# Nanobody design against a DUF4279 domain-containing protein from Cystobacterineae

Target sequence: MTHFLNIDLELRGTTGVRELVQALEPSMLVLRVTDTEASLEHREQPQSVEEGLHWLVQVVENLPAEARRHWDACEARTMDVGIQADSQPLATLFPVSRDAMAALLRIGAELLFTVYAPITDRPTRFDGKGA

Starting nanobody (both chains numbered sequentially): QVQLVESGGGLVQAGGSLRLSCAASGFTLSTANAYWYRQAPGKEREWVAAIAPYEDKTRYADSVKGRFTISRDNAKNTVYLQMNSLKPEDTAVYYCNVRFHDESGDKSLYWGQGTQVTVSA

Co-folded model of the target and the binder:
Amino acid sequence: MTHFLNIDLELRGTTGVRELVQALEPSMLVLRVTDTEASLEHREQPQSVEEGLHWLVQVVENLPAEARRHWDACEARTMDVGIQADSQPLATLFPVSRDAMAALLRIGAELLFTVYAPITDRPTRFDGKGA
Amino acid sequence: QVQLVESGGGLVQAGGSLRLSCAASGFTLSTANAYWYRQAPGKEREWVAAIAPYEDKTRYADSVKGRFTISRDNAKNTVYLQMNSLKPEDTAVYYCNVRFHDESGDKSLYWGQGTQVTVSA
Repeated sequence: MTHFLNIDLELRGTTGVRELVQALEPSMLVLRVTDTEASLEHREQPQSVEEGLHWLVQVVENLPAEARRHWDACEARTMDVGIQADSQPLATLFPVSRDAMAALLRIGAELLFTVYAPITDRPTRFDGKGA
Repeated sequence: QVQLVESGGGLVQAGGSLRLSCAASGFTLSTANAYWYRQAPGKEREWVAAIAPYEDKTRYADSVKGRFTISRDNAKNTVYLQMNSLKPEDTAVYYCNVRFHDESGDKSLYWGQGTQVTVSA
């Protein structure tokens, strides 16, 4: 079944990325961090795209002023919605409201969808060791 | 090719324990985000637990907090789910899921085939 996975917060910047991640860390799971890039997910599992977007915007809007300056200085701030595609159902809806879109604009964030290929292809490979 | 193989499922009485394993091959698990999901008959697949590569930070669904523990053994390239105080409502197929960025920065995602857990009253 096609379903929502999570939202990854993807950041890219020239300075202040590690400081920003430190401020986000109490509310987030850190997936990757370098001097110029970071990937994070919210500490809790959202049940919908809408809910996840609102939670992430709230985390950013609750940042202390110094960390918010680092957020604002990023070159890219992306909410990457992960979706597992399947052959069924024929259509699946992921509503994003006006309120969520307005919230993204308040923090200068962009929306991206990563749609992973269907999992209905069963593994065709078996090595005999307990697949 | 990348494979994830879950094992350790079975039939257990309520109150019992099981330890699930997810053995990975074809990639290095230490840099991946690892997840356990479960799917009961007639229900949608639901998230159970996550372990991040950075500082091995963990998260749990409310329904399993305090009873289940996700962990990782990088030397064995394996993720575990220790399930204690099992309840009949924990009956499901349990799936391992991993997500990571490759060296080019592209995202990858893999699922295992699942292992059945049945908890009898």

All structures and binding effects here are computed predictions, not laboratory measurements.

## Step 1: tyrosine 54 to valine

The nanobody's Tyr54, in CDR2, rests against Val30 and Val33 on a target strand. Valine is expected to enhance affinity, and this variant becomes the working design. Val54 touches only Val30, so a compact nonpolar group may fit the strand better than a ring.

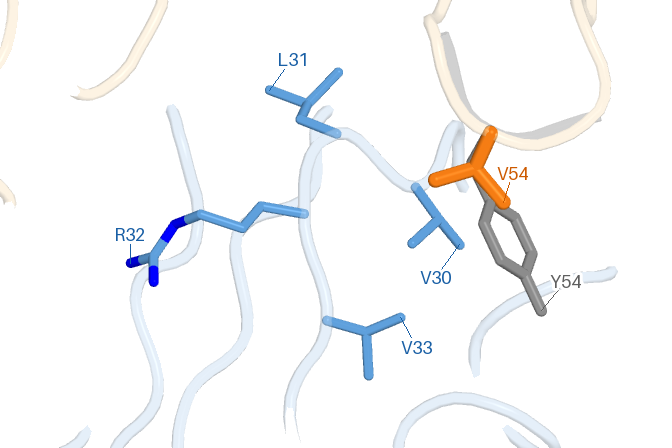
Tyrosine 54 to valine near target Val30 and Val33, with the old side chain gray, the new one orange and target residues blue. Only one of the repeated predictions is pictured each time, with dashes for its possible hydrogen bonds; only those that persist from model to model count as bonds in the text.

## Step 2: valine 54 to threonine

Val54 lies against target Val30. Swapping one of its methyls for a hydroxyl is expected to reduce affinity, so valine stays. Thr54 hydrogen-bonds to the Val30 backbone and the nanobody repositions. The bond probably fails to repay the lost nonpolar contact.

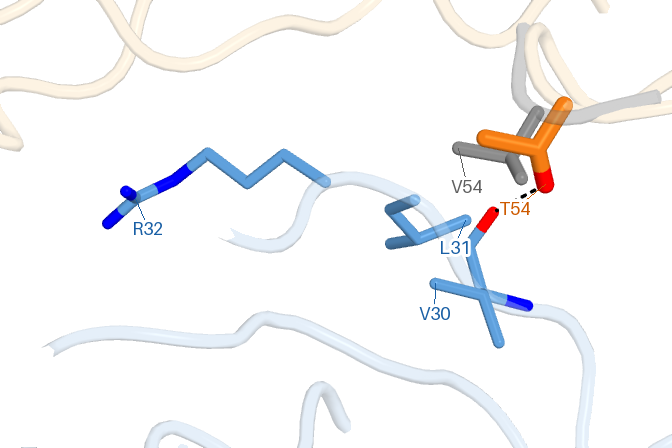
Valine 54 to threonine, beside target Val30, Leu31 and Arg32.

## Step 3: leucine 109 to alanine

In CDR3, Leu109 leans on target Tyr116. Expected affinity is about the same with alanine, which is not adopted. Ala109 still reaches Tyr116, and the nanobody's Arg99 joins it there, suggesting that leucine's bulk is dispensable.

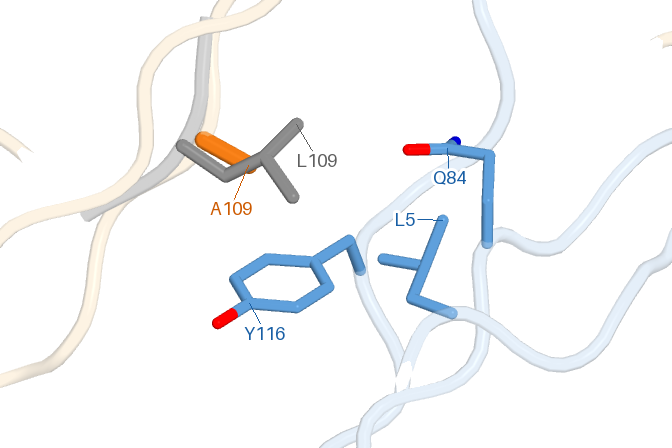
Leucine 109 to alanine, with target Leu5, Gln84 and Tyr116.

## Step 4: proline 53 to isoleucine, histidine 101 to aspartate, leucine 109 to glutamine

Pro53 sits on target Leu31, while Leu109 meets Tyr116. His101, in CDR3, hydrogen-bonds to target Glu10 and touches Arg32. Together the mutations are expected to reduce affinity sharply and are dropped.

Gln109 keeps Tyr116 and hydrogen-bonds to target Gln84, but Ile53 only grazes Leu31. Asp101 forms a salt bridge with Arg32 while sitting near the like-charged Glu10. Repulsion and looser packing may both contribute.

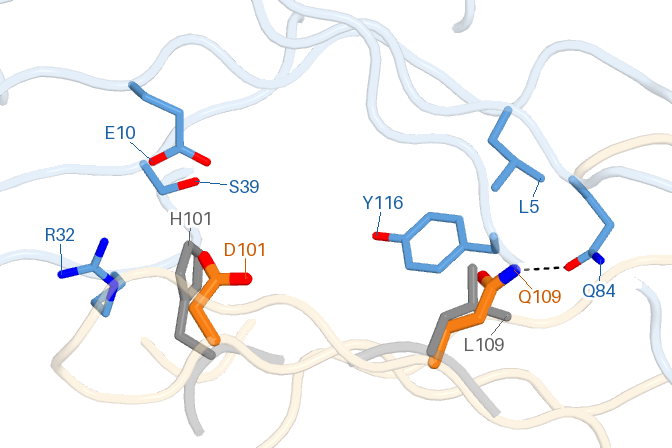
Leucine 109 to glutamine and histidine 101 to aspartate, with target Glu10, Arg32, Gln84 and Tyr116.

## Step 5: alanine 52 to threonine

Ala52, in CDR2, just brushes target Leu29, Val30 and Leu31. Threonine is expected to leave affinity essentially unchanged, and alanine remains. Thr52 settles against Leu29, but the nanobody's Lys57 loses its salt bridge to target Glu25, perhaps cancelling the gain.

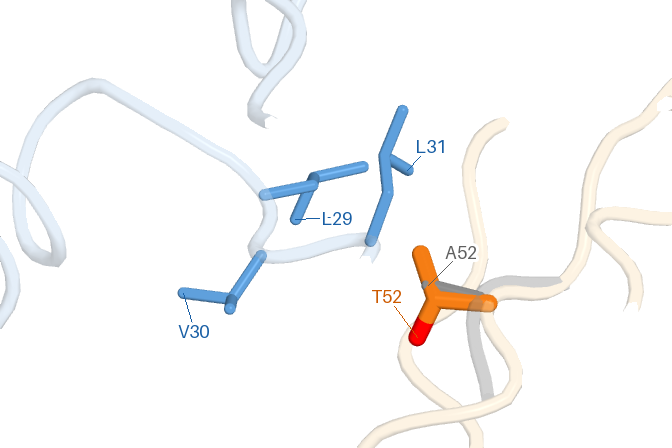
Alanine 52 to threonine, beside target Leu29, Val30 and Leu31.

## Step 6: arginine 99 to isoleucine, lysine 107 to isoleucine, leucine 109 to tryptophan

Within CDR3, Arg99 touches target Leu5 and pairs with Glu41, Lys107 forms salt bridges with target Asp8, Glu10 and Asp80, and Leu109 contacts Tyr116. The set is expected to reduce affinity greatly and is discarded.

The variant cannot be placed reliably on the target, so its contacts are unknown. Removing positive charge opposite an acidic surface is a plausible cause, though the bulky tryptophan could also matter.

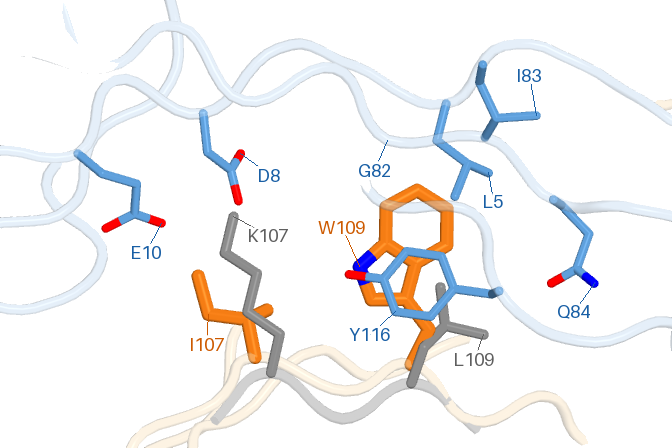
Lysine 107 to isoleucine and leucine 109 to tryptophan, overlaid on the earlier design's pose, with target Asp8, Glu10 and Tyr116.

## Step 7: tyrosine 35 to phenylalanine, arginine 59 to aspartate, serine 108 to lysine

Tyr35, in CDR1, hydrogen-bonds to target Glu41. Arg59, in CDR2, pairs with that same glutamate, bonds to the target's His42 backbone and lies along Leu29, Arg43 and Glu44. Ser108, in CDR3, skims target Tyr116. These mutations are expected to reduce affinity severely and are not kept.

The nanobody shifts. Phe35 lacks the hydroxyl that held Glu41, Asp59 retains only Arg43, now through a salt bridge, and Lys108 stays marginal. Leaving Glu41 without these partners is a likely cost.

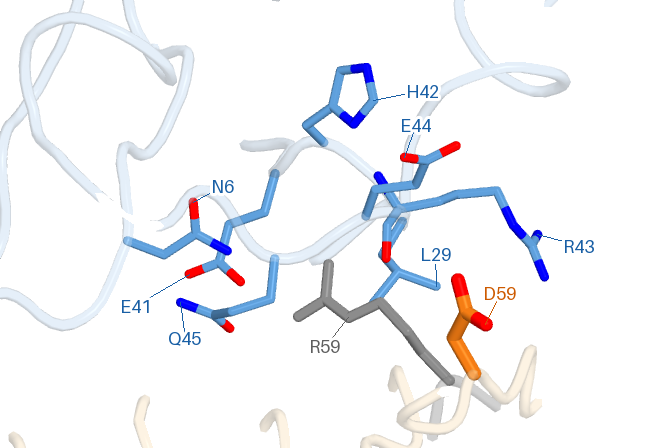
Arginine 59 to aspartate, with target Leu29, Glu41, His42 and Arg43.

## Step 8: histidine 101 to tryptophan

His101 bonds to target Glu10 and rests against Arg32. Little change in affinity is expected from tryptophan, so histidine stays. The larger ring covers target Leu31, Arg32 and Ser39, and the nanobody moves, bringing its Tyr37 onto target Leu5. Broader packing seems to balance the lost hydrogen bond.

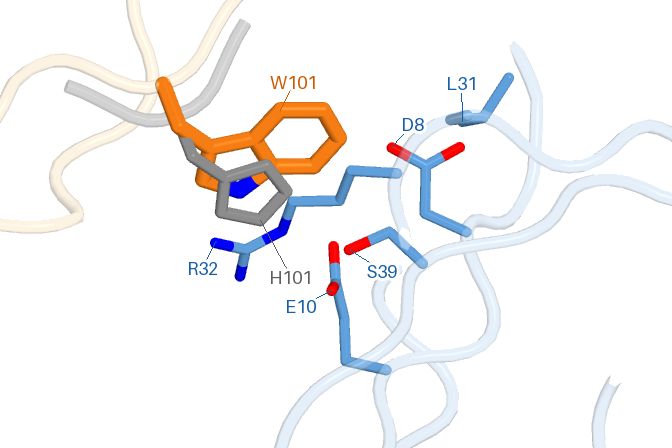
Histidine 101 to tryptophan, with target Glu10, Leu31, Arg32 and Ser39.

## Step 9: alanine 52 to valine, arginine 59 to leucine, arginine 99 to leucine

Ala52 lightly touches the target's Leu29 strand. Arg59 and Arg99 both pair with target Glu41, and reach Leu29 and Leu5 respectively. The combination is expected to reduce affinity by a wide margin, and the working design stands.

Val52 gains target Leu29 and Leu31, but Leu59 holds only Arg43, Leu99 makes glancing contacts, and the binding position changes. The leucines probably lack both the reach and the charge of the arginines.

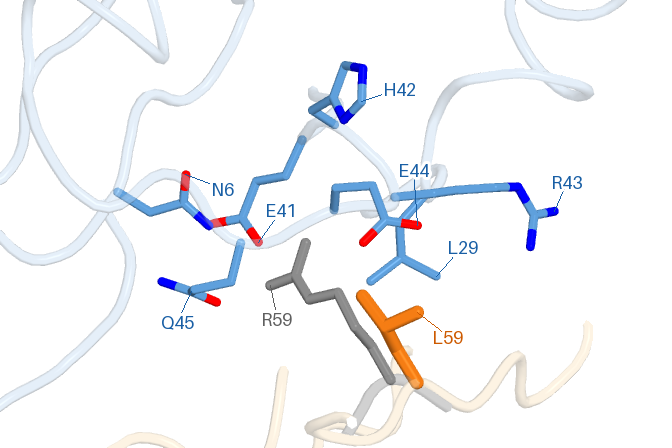
Arginine 59 to leucine, with target Leu29, Glu41 and Arg43.

## Step 10: valine 54 to isoleucine, arginine 59 to lysine, leucine 109 to tyrosine

Val54 contacts target Val30, Arg59 spans Leu29 and Glu41 through Glu44, and Leu109 meets Tyr116. Affinity is expected to be greatly reduced, so none of the three is retained.

Ile54 keeps Val30, Lys59 preserves most of arginine's interactions and adds a hydrogen bond to target Gln45, and Tyr109 reaches both Leu5 and Tyr116. The nanobody does reorient, taking its Arg99 off Leu5, but the contacts do not explain so large a loss.

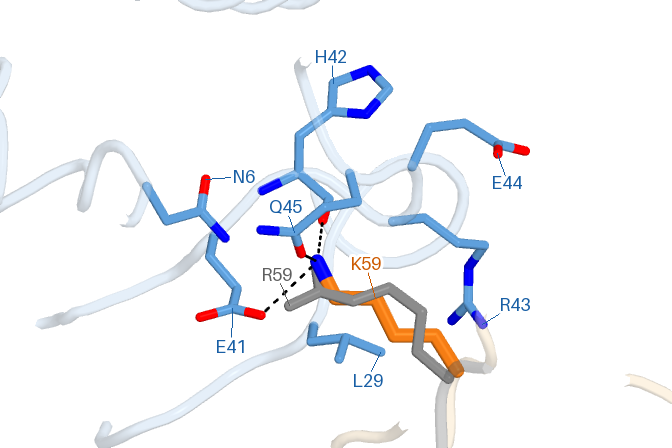
Arginine 59 to lysine, with target Leu29, Glu41, His42, Arg43 and Gln45.

## Step 11: tyrosine 35 to glutamate, proline 53 to lysine, valine 54 to proline

Tyr35 bonds to target Glu41, while Pro53 and Val54 rest on target Leu31 and Val30. The three mutations are expected to reduce affinity steeply and are set aside.

Lys53 and Pro54 keep those partners, but Glu35 puts a negative charge beside Glu41, and the nanobody is displaced. Repulsion is a likely contributor, and moving the proline may also strain CDR2.

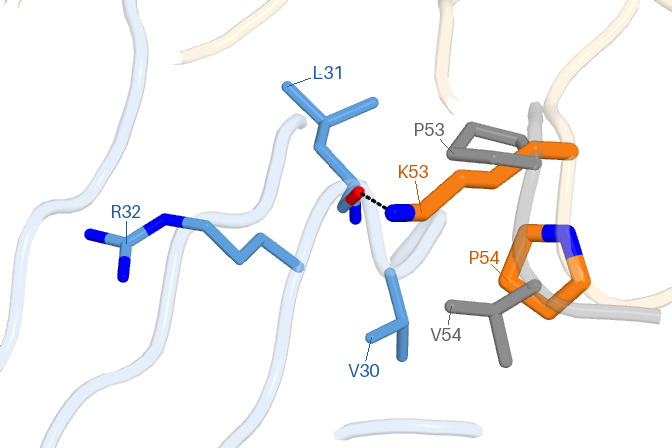
Proline 53 to lysine and valine 54 to proline, beside target Val30, Leu31 and Arg32.

## Step 12: histidine 101 to tryptophan, serine 108 to alanine, leucine 109 to alanine

His101 engages target Glu10 and Arg32. Leu109 lies against target Tyr116, which Ser108 only grazes. This combination is expected to enhance affinity and becomes the working design.

Trp101 covers target Leu31, Arg32 and Ser39, Ala109 keeps Tyr116, and Ala108 remains peripheral. The nanobody's Arg59 gains a hydrogen bond to target Gln45, while its Lys57 and Arg99 lose their salt bridges. Trp101 and Ala109 were each neutral alone, so the benefit may come from Ala108 or from smaller residues letting CDR3 settle around the tryptophan.

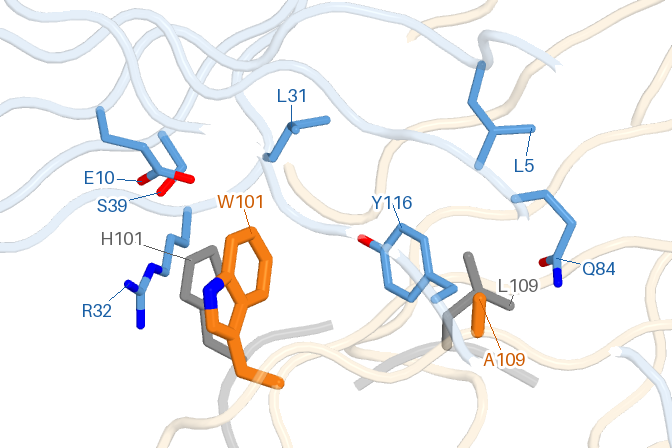
Histidine 101 to tryptophan and leucine 109 to alanine, with target Leu31, Arg32, Ser39 and Tyr116.

## Step 13: lysine 57 to glycine

Lys57, in CDR2, now lies against target Leu29. Removing its side chain is expected to reduce affinity drastically, so lysine stays. Gly57 hardly reaches Leu29, and the nanobody loses Tyr35's packing with target Glu41 and Arg59's bond to Gln45. With only alanine at 52, Leu29 may be left poorly covered.

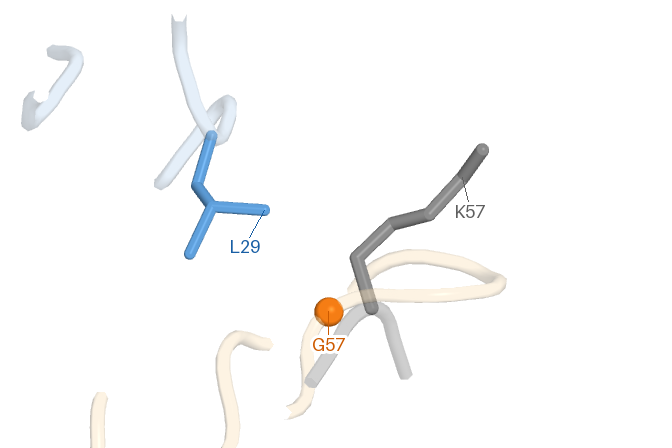
Lysine 57 to glycine, beside target Leu29.

## Step 14: proline 53 to alanine

Pro53 touches target Leu31. Alanine makes no appreciable difference to expected affinity and is not carried forward. Contact with Leu31 fades and the nanobody's Arg59 releases target Gln45, but Val54 reaches target Arg32, Arg99 regains Glu41, and Trp111 meets Leu5. These changes appear to offset one another.

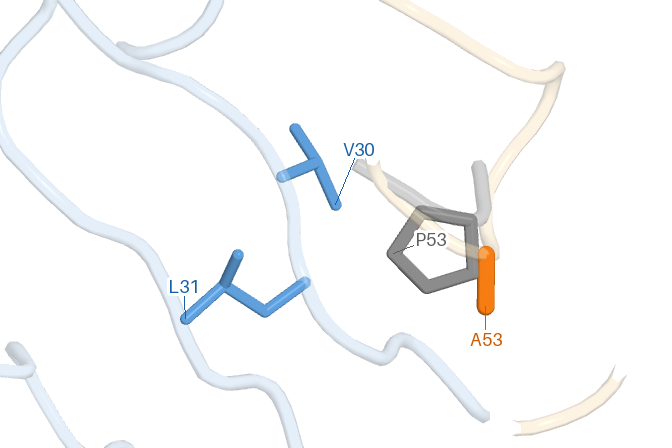
Proline 53 to alanine, beside target Val30 and Leu31.

## Step 15: alanine 52 to threonine, lysine 57 to glycine, aspartate 106 to arginine

Ala52 and Lys57 both contact target Leu29, while Asp106, in CDR3, has no lasting partner. Together the mutations are expected to enhance affinity, and all three enter the working design.

Thr52 fits against Leu29 and Val30 and hydrogen-bonds to the Val30 backbone, possibly making up for Gly57, which scarcely touches Leu29. Arg106 has no stable contact either, though its charge may suit the acidic target surface facing CDR3. Threonine alone was neutral in an earlier design and glycine alone was costly, so no single mutation can be credited.

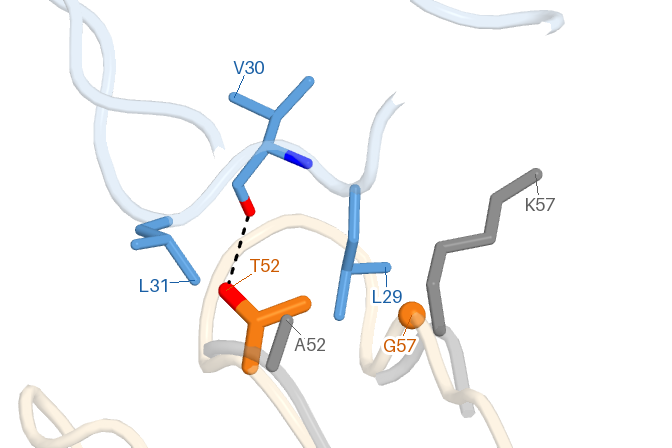
Alanine 52 to threonine and lysine 57 to glycine, with target Leu29, Val30 and Leu31.

## Step 16: tyrosine 35 to arginine, arginine 99 to glutamine, tryptophan 101 to proline

Tyr35 holds target Glu41, Arg99 lies against Leu5 and Tyr116, and Trp101 covers Arg32 and Ser39. The set is expected to reduce affinity heavily and is rejected.

Arg35 forms a salt bridge with Glu41, but Gln99 and Pro101 make only faint contacts, and the nanobody changes position. The new charge pair probably cannot replace the lost CDR3 packing.

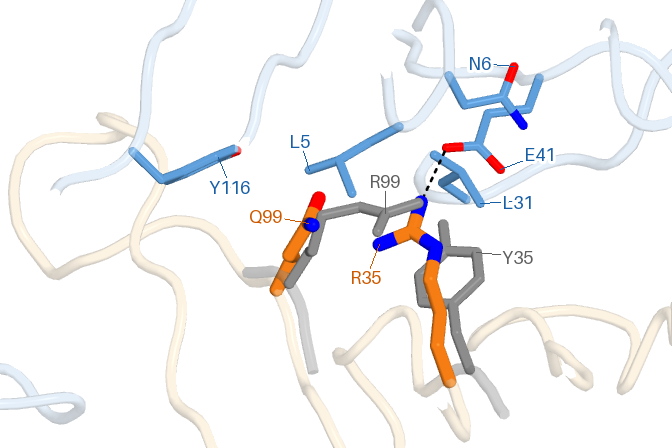
Arginine 99 to glutamine and tyrosine 35 to arginine, with target Leu5, Glu41 and Tyr116.

## Step 17: asparagine 33 to aspartate, tyrosine 35 to tryptophan, alanine 108 to threonine

In CDR1, Asn33 touches target Leu31 and Tyr35 bonds to Glu41, while Ala108 in CDR3 brushes Tyr116. These mutations are expected to reduce affinity substantially and are not adopted. No trustworthy binding arrangement emerges, so contacts offer no explanation. Crowding by tryptophan or added negative charge could be responsible.

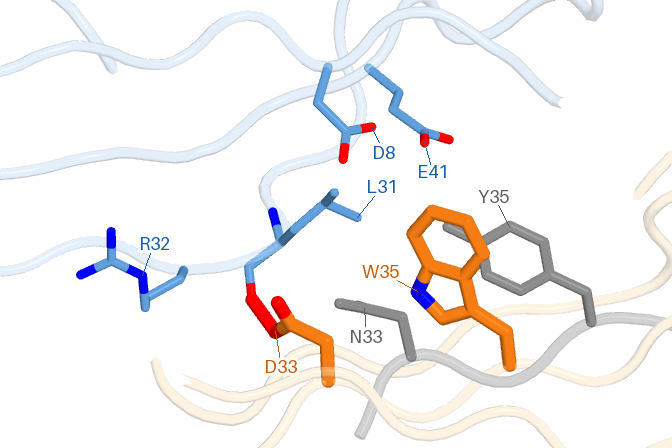
Tyrosine 35 to tryptophan and asparagine 33 to aspartate, with target Leu31 and Glu41.

## Step 18: arginine 99 to leucine

Arg99 rests against target Leu5 and Tyr116. Leucine is expected to reduce affinity, and arginine stays. Leu99 only skims target Asp8, Leu31 and Tyr116, and the nanobody's Lys107 loses contact with target Thr114 and Tyr116. Arg99 had no salt bridge left to lose, so its reach probably matters, perhaps along with its charge.

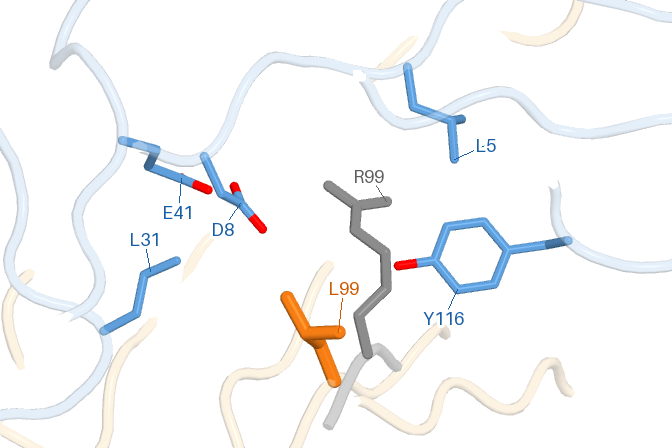
Arginine 99 to leucine, with target Leu5, Asp8, Leu31 and Tyr116.

## The final design

The best design is that of step 15, with a confidently modelled interface and much higher expected affinity than the start. It carries Thr52, Val54, Gly57, Trp101, Arg106, Ala108 and Ala109.

Final sequence: QVQLVESGGGLVQAGGSLRLSCAASGFTLSTANAYWYRQAPGKEREWVAAITPVEDGTRYADSVKGRFTISRDNAKNTVYLQMNSLKPEDTAVYYCNVRFWDESGRKAAYWGQGTQVTVSA

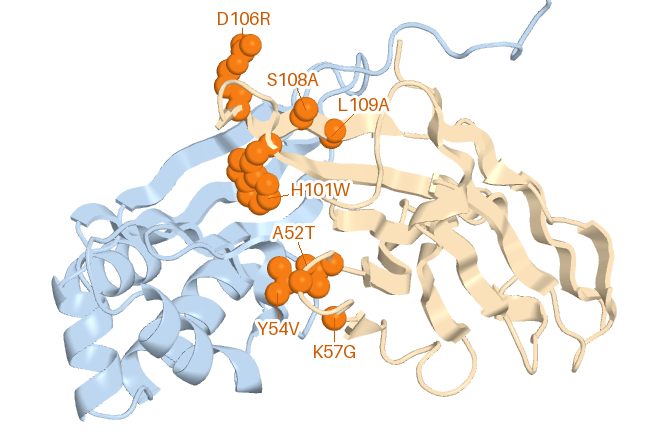
The final complex, with the target pale blue, the nanobody pale orange and side chains that differ from the start as orange spheres.

## What this target wants from a binder

Along the target strand from Leu29 to Arg32, the predictions favor compact CDR2 residues: valine at 54, and threonine at 52 when 57 is glycine. Tryptophan at 101 suits target Arg32 and Ser39, with a gain seen only alongside alanines at 108 and 109.

Around the target's acidic residues, they favor hydrogen-bond donors and positive charge. The binder's Tyr35 and Arg59 hold target Glu41, and its Lys107 pairs with Asp8, Glu10 and Asp80. These were changed only in combinations, so their individual importance is inferred. The target's Leu5 and Tyr116 surface suits a long arginine at 99, supported by Ala109 and the framework's Tyr37 and Trp111.

The predictions argue against putting acidic residues beside target Glu10 or Glu41, shortening the binder's Arg59 or Arg99, placing threonine at 54, and removing the Lys57 side chain on its own.